Researcher: The design is an 86-residue minibinder against a dinitrogenase iron-molybdenum cofactor biosynthesis domain-containing protein from Campylobacterota.

Target: MKIVLAVDEDKKTIVKRTGQSAYFAIYEDDKLIKVVPNKHHDGGHHQHKKHEAHDHSHQAHQAHTNSHKKDVEALRGCDIILVQAIGENMKEALESVGLKIQKIRQKHGTTADEVIHNFLNGNI

Starting design: GVTRRQARRFVRRFLRRNGLSSSAERLVIELVDEVLFSGNDDLDEGFLEDMAEIIFEVNWGASERRARRLARRFRRAFRRLRRRYA

Predicted structure:
Amino acid sequence: MKIVLAVDEDKKTIVKRTGQSAYFAIYEDDKLIKVVPNKHHDGGHHQHKKHEAHDHSHQAHQAHTNSHKKDVEALRGCDIILVQAIGENMKEALESVGLKIQKIRQKHGTTADEVIHNFLNGNI
Amino acid sequence: GVTRRQARRFVRRFLRRNGLSSSAERLVIELVDEVLFSGNDDLDEGFLEDMAEIIFEVNWGASERRARRLARRFRRAFRRLRRRYA
């Protein structure tokens, strides 16, 4: 099972805001096998478009979802992502690349290793 | 749309109505400000509910059940606020 977690610059600490993490950590069962940059992290925060108010609500939603999908394509082939907070556009993008999304709470761990341990032992 | 002053009043009123102290009020105001005014489409109502649940659990020590219920109430109240000033 390949499990994804949003992690901070140290590649260890869980980020509450899934779309704003510096990295995604990929575990195969209890072993960290890969860390990939979250391409959305820099692009999403610094690429605010000024929207024309009346003509673009549906196009803007679809364009944002498509942009998110490109940003998370490296996660294709993983099974599940464990998240504390996530917006709908990122959720849709992650689901579109085949990830199941499961909510976790802060008590389940502050580091990726702690969260993985608790997840695999049935404590989540 | 909703002004920053209206957003602050909304948060303070919600906390008061639900018996929550003002000790972490600033965190909830900052969350609402980000969702309303940042222009970041990742910060929607679902994100608001998720973050509010975390804040109520961590900063007010609410039980898991209470934090989840408060967060759902907060999202509903937030939706009403946006609709009122749409």

How does it sit?

Modeller: The structures and binding effects here are all computed, not measured. The binder's third helix lays F47, M51 and I54 against the target loop around Q84 and A85. Binder carboxylates pair with target R17, K103, R105 and K107, while the binder's D41–D44 loop meets target histidines and G87–N89. This design is our first baseline.

Researcher: Binder E53 forms a salt bridge with target R105. Frankly, is E53→D bad news for binding?

Modeller: Yes, predicted binding suffers badly, and no reliable pose emerges. Aspartate keeps the charge but is one carbon shorter, so reach may be limiting in this baseline.

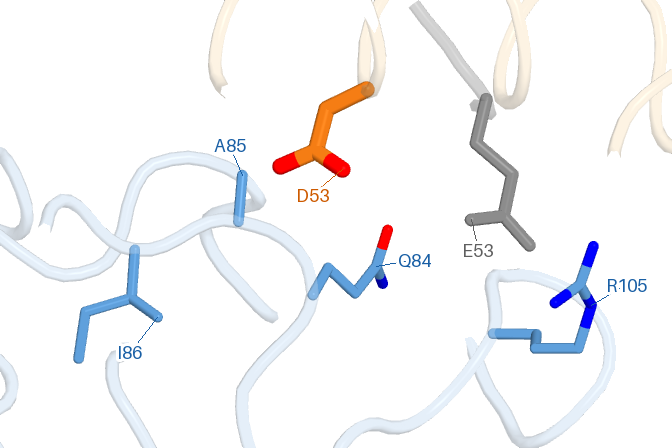
E53→D overlaid on the baseline pose near target Q84 and R105, with the old side chain gray, the new one orange and target residues blue. Throughout, dashed lines are the polar contacts of just the one model drawn; a bond that most other predictions lack is treated as absent in the text.

Researcher: Binder D41 rests on target H64 and hydrogen-bonds to it and to target N89. Can D41→P be regarded as beneficial?

Modeller: No, it is predicted to be highly detrimental, leaving the binder's placement uncertain. Proline's side chain cannot make those hydrogen bonds, which this baseline may depend on.

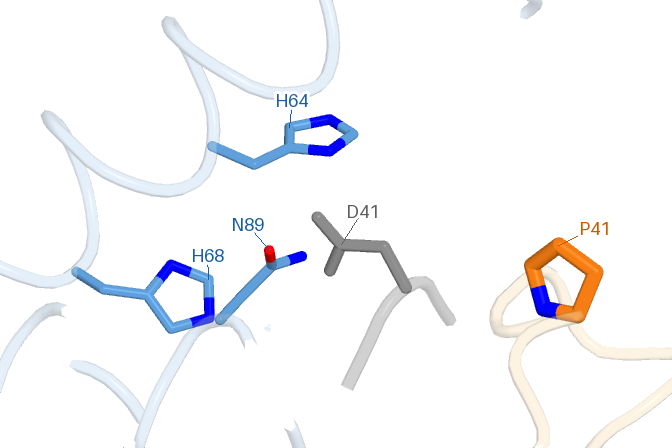
D41→P overlaid on the baseline pose near target H64, H68 and N89.

Researcher: Binder E57 also pairs with target R105. Rate E57→Y as positive, negative or null for affinity.

Modeller: Strongly negative, by prediction. There is no trustworthy pose to inspect, but a neutral tyrosine would give up the salt bridge.

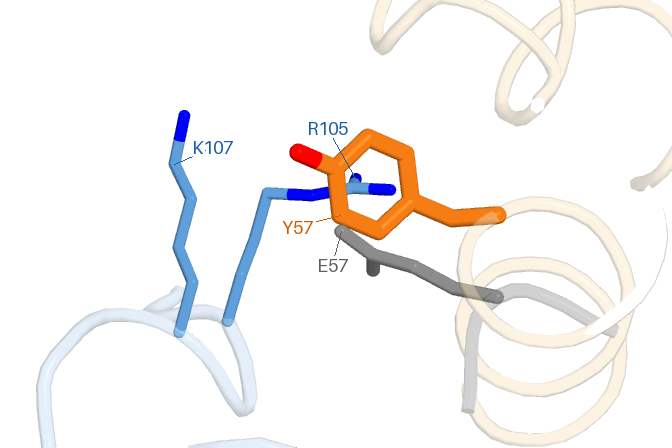
E57→Y beside target R105 and K107.

Researcher: Back to binder E53 and its bridge to target R105. Where does the E53→M variant stand relative to the baseline?

Modeller: Far behind in predicted binding, with no dependable pose. Methionine offers length without charge, suggesting that the carboxylate matters here.

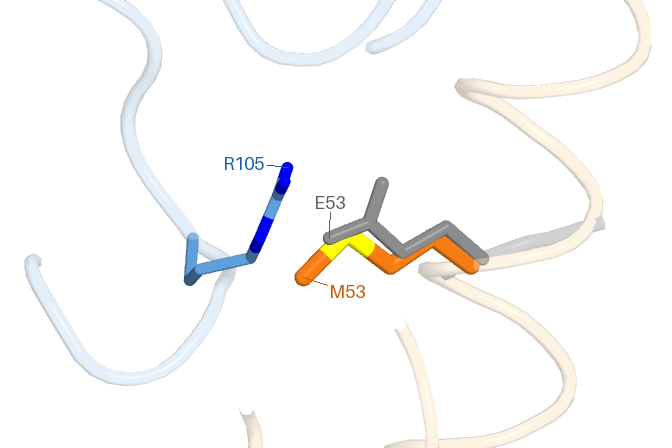
E53→M beside target R105.

Researcher: Binder V58, in the third helix, only grazes target Q106. If the baseline acquires V58→E, which way does binding move?

Modeller: Upward, the prediction says, so this becomes the baseline. E58 forms a salt bridge with target K16, the likely source of the gain. Target R105 also comes against binder I54, while losing its contacts with binder E64 and its proximity to the like-charged binder R68.

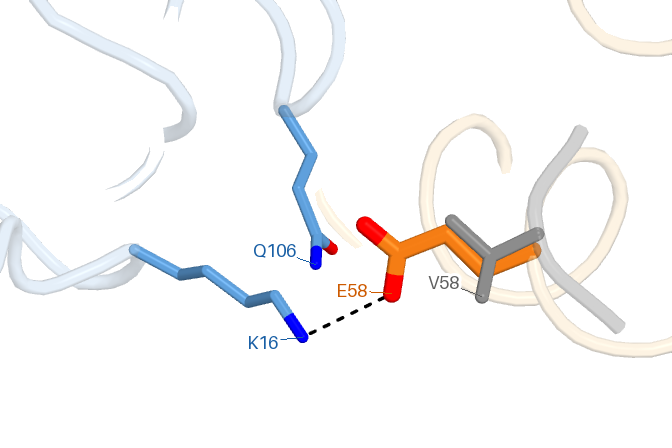
V58→E beside target K16 and Q106.

Researcher: Binder D41 still touches and hydrogen-bonds to target H64; binder W60, in the third helix, has no steady contact. I need something at least as good as the baseline. Does D41→P + W60→F clear that bar?

Modeller: Yes, it roughly matches in predicted binding, though it isn't carried forward. P41 rests on target H64, and F60 has no steady partner. Perhaps the E58 bridge makes the loop's hydrogen bond dispensable, but the second mutation clouds the comparison.

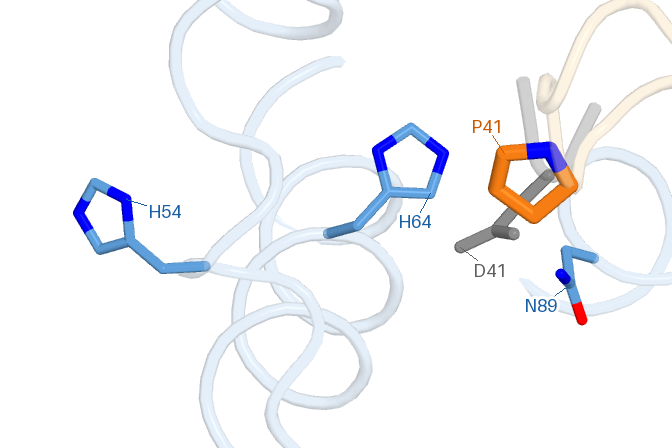
D41→P near target H54, H64 and N89.

Researcher: Binder E57 now only brushes target R105. Is E57→Y bad news on this baseline?

Modeller: Yes, predicted binding suffers. Y57 just grazes target K107, and binder I54 loses its packing against target R105. Even without a salt bridge, an acid probably suits this positive patch better.

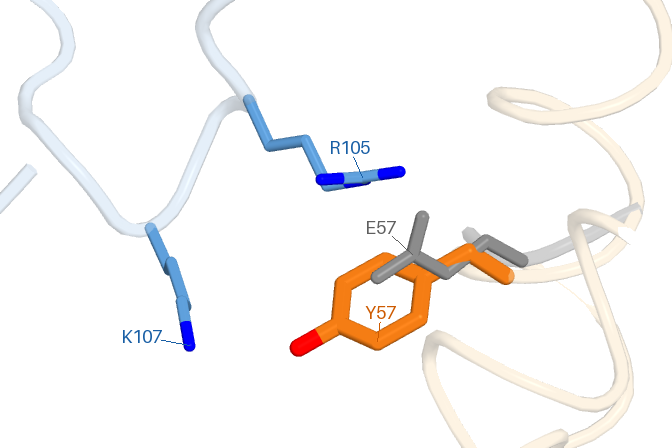
E57→Y beside target R105 and K107.

Researcher: Binder R4, in the first helix, makes no lasting target contact. Can R4→Q be counted as beneficial?

Modeller: No, it is computed to be inconsequential. Q4 finds no steady partner either, which probably explains why.

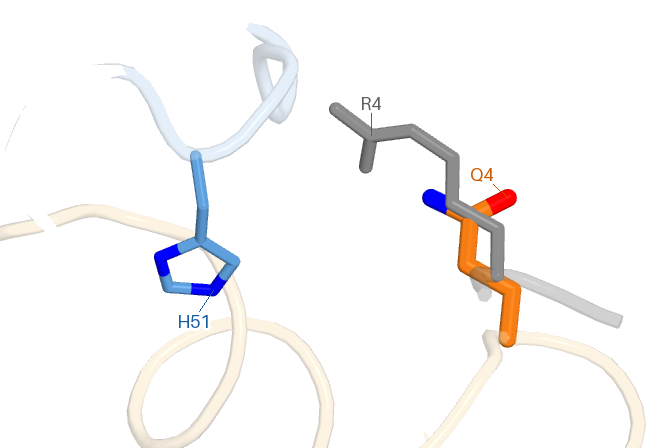
R4→Q with target H51.

Researcher: In the binder's loop, S38 has no steady contact and L43 skims target Q20. How would you rate S38→A + L43→P for affinity?

Modeller: Negative, as modelled. Neither new residue holds the target, and the pose shifts. Binder M51 gains packing against target R17, and binder E53 against target R105, but binder D42 loses its hydrogen bond to target H68. Proline may distort the loop, though neither mutation is isolated.

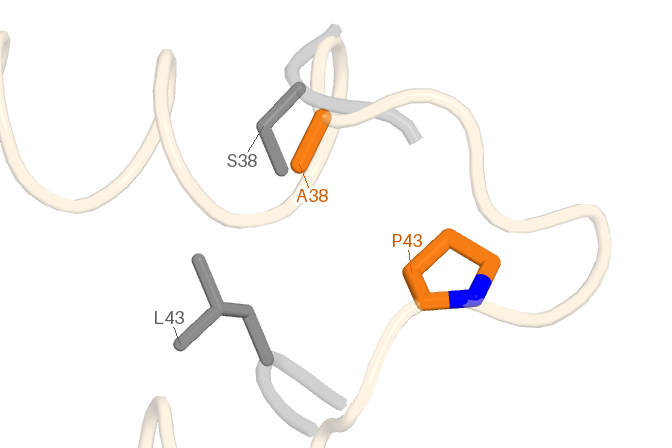
S38→A + L43→P, with the baseline binder overlaid on the variant's pose.

Researcher: Binder D42 touches and hydrogen-bonds to target H68. Binder D44 lies against target G87 and E88, hydrogen-bonding to the latter's backbone. Where does D42→S + D44→H stand?

Modeller: Far behind the baseline in predicted binding, without a credible pose. Serine may be too short, or histidine a poor fit against that backbone; either could be responsible.

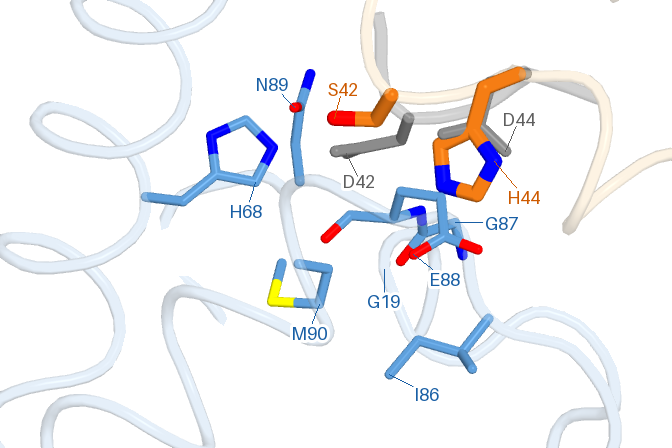
D42→S + D44→H overlaid on the baseline pose near target H68, G87 and E88.

Researcher: Take binder D44 again, on target G87 and E88, along with binder M51, which covers target A85. With D44→K + M51→D, which way would binding move?

Modeller: Sharply downward, by prediction, and no clear placement emerges. Lysine reverses the loop residue's charge, while aspartate may bury a charge against a methyl group. Their shares of the loss can't be separated.

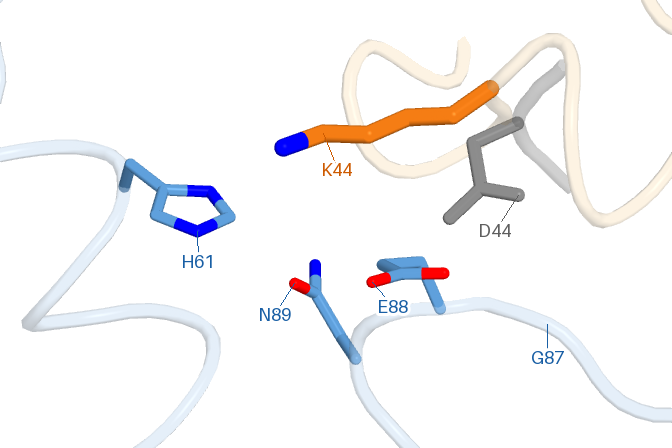
D44→K near target H61, G87, E88 and N89.

Researcher: Binder L43 hardly reaches target Q20, and binder W60 still lacks a steady partner. Does L43→N + W60→Y at least match the baseline?

Modeller: Yes, it surpasses it in predicted binding, and both mutations join the baseline. N43 hydrogen-bonds to target Q20, while Y60 makes no lasting contact. An amide plausibly suits glutamine better than leucine does, but the gain belongs to the pair.

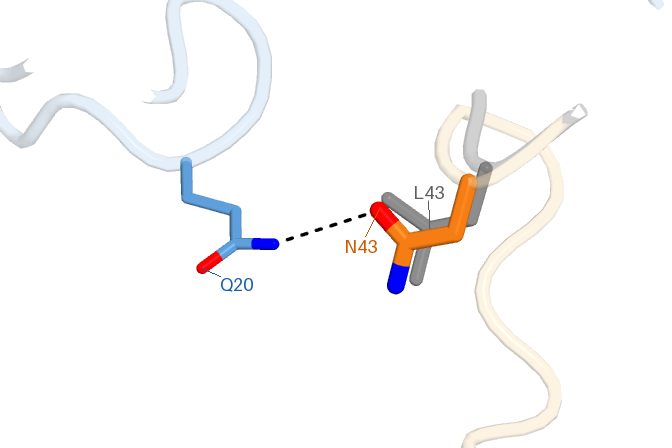
L43→N beside target Q20.

Researcher: Binder D41 now only brushes target H40, H64, H68 and N89. Plainly, is D41→P bad news here?

Modeller: No, the prediction is neutral, and the baseline keeps D41. P41 sits against target H64, and its backbone hydrogen-bonds to target N89. With aspartate so loosely engaged, there is probably little to lose, unlike in the starting design.

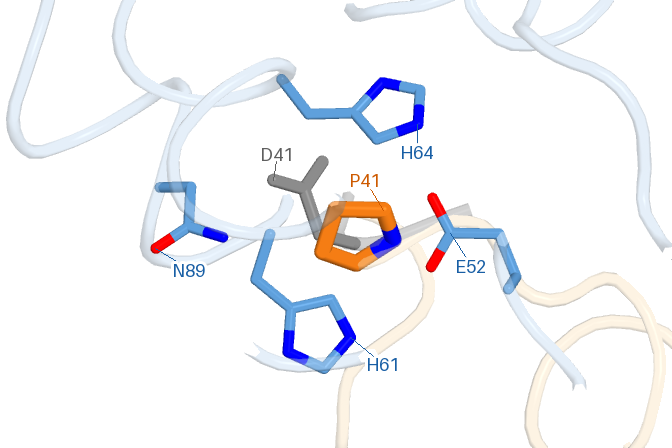
D41→P near target H64 and N89, with the baseline binder overlaid on the variant's pose.

Researcher: Binder E53 still bridges to target R105. Can E53→D be regarded as beneficial on this baseline?

Modeller: Yes, it is predicted to be beneficial, and it is carried forward. D53 keeps the bridge. Target R105 now packs against binder E57 and E64 instead of I54, and binder E58 settles against target Q106. The same mutation fails badly on the starting design, so the intervening changes may let the shorter acid fit.

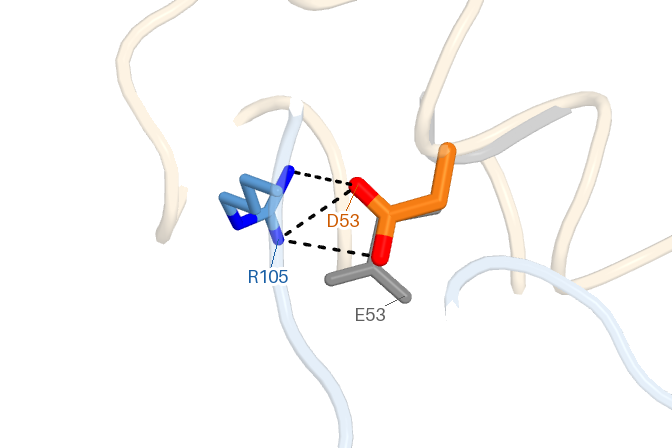
E53→D beside target R105.

Researcher: Binder E57 and the fourth helix's E64 both touch and pair with target R105, and E64 also bridges to target K107. Rate E57→N + E64→L for affinity.

Modeller: Strongly negative, as computed, with no convincing pose. Removing two charges facing this basic patch is the likely cause.

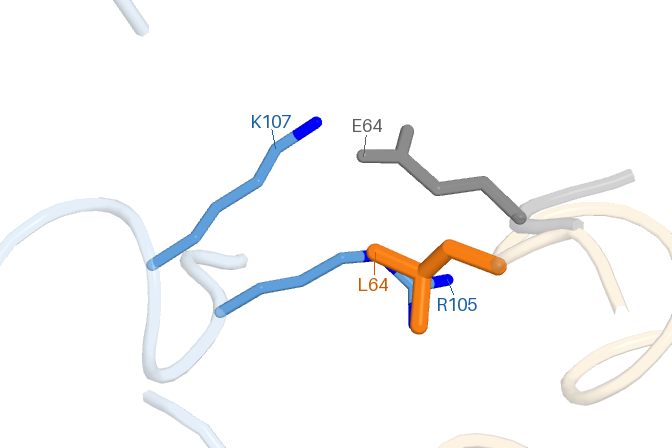
E64→L overlaid on the baseline pose near target R105 and K107.

Researcher: Binder loop residue G39 grazes target H48, while binder E57 holds target R105. Where does G39→A + E57→N stand against the baseline?

Modeller: Far behind in predicted binding, and its pose is unresolved. Both variants containing N57 fare badly, which points toward the lost charge. Still, that mutation never appears alone, and alanine could strain a loop that needs glycine's flexibility.

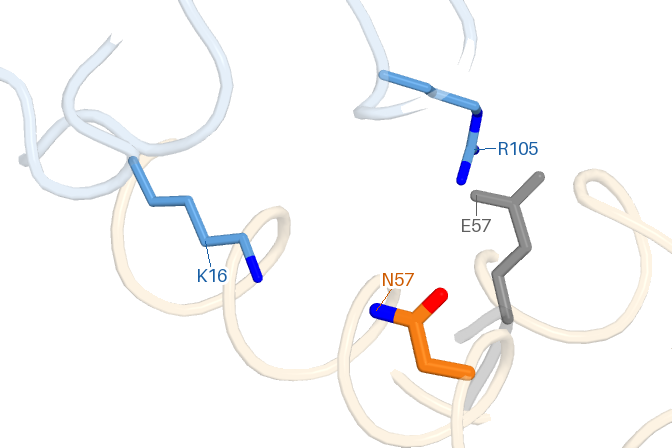
E57→N overlaid on the baseline pose near target K16 and R105.

Researcher: Binder D50, in the third helix, touches target A85, hydrogen-bonds to the backbone of target I86 and pairs with target K103. Supposing D50→V, where does binding go?

Modeller: Steeply downward, the prediction says, with no reliable pose. Valine can supply neither the hydrogen bond nor the salt bridge, which probably accounts for the loss.

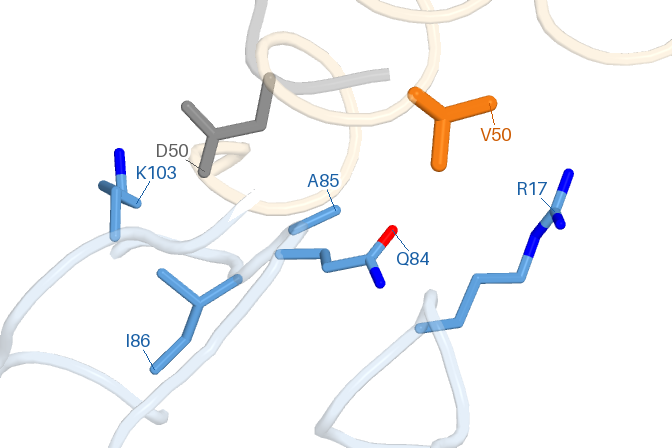
D50→V overlaid on the baseline pose near target A85, I86 and K103.

Researcher: Which design comes out best overall?

Modeller: The one carrying L43→N + E53→D + V58→E + W60→Y. Its predicted binding is far better than the starting design's, and its interface is modelled with confidence.

Final design: GVTRRQARRFVRRFLRRNGLSSSAERLVIELVDEVLFSGNDDNDEGFLEDMADIIFEENYGASERRARRLARRFRRAFRRLRRRYA

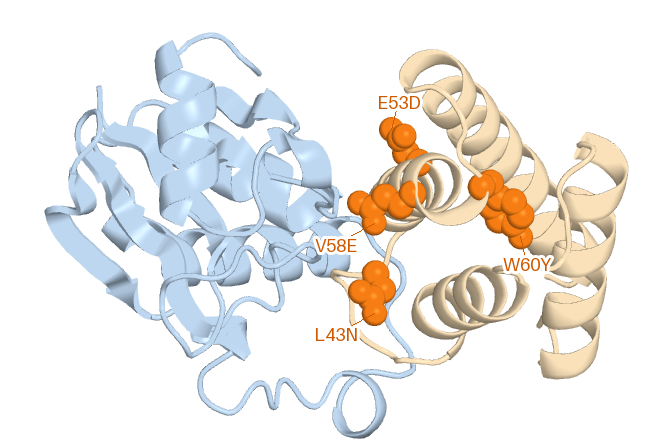
The final complex, with the target pale blue, the binder pale orange and the side chains that differ from the start as orange spheres.

Researcher: So what does this target want from a binder?

Modeller: The predictions favor acids facing its basic residues: binder D50 at target K103, binder E58 at target K16, and binder D53, E57 and E64 around target R105, with E64 also reaching target K107. Binder E34 pairs with target R17, though no variant tests it.

Alongside those charges, the hydrophobic binder residues F47, M51 and I54 cover the target's Q84–A85 stretch and its K16 and R17. Of these, only M51 is varied, and only in a pair. In the binder's loop, the predictions favor short hydrogen-bonding side chains: D42 for target H68, D44 for the backbone of target E88, and probably N43 for target Q20.

They argue against neutralizing the acids at binder positions 50, 53 and 57. Less certainly, given the paired mutations, they disfavor replacing binder D42, D44 or E64, putting an acid at 51 or placing proline at 43. Binder positions 4 and 60 appear tolerant of the substitutions tried. Proline at 41 and the shorter acid at 53 depend on the surrounding design, so a mutation's predicted effect is worth checking again when the baseline changes.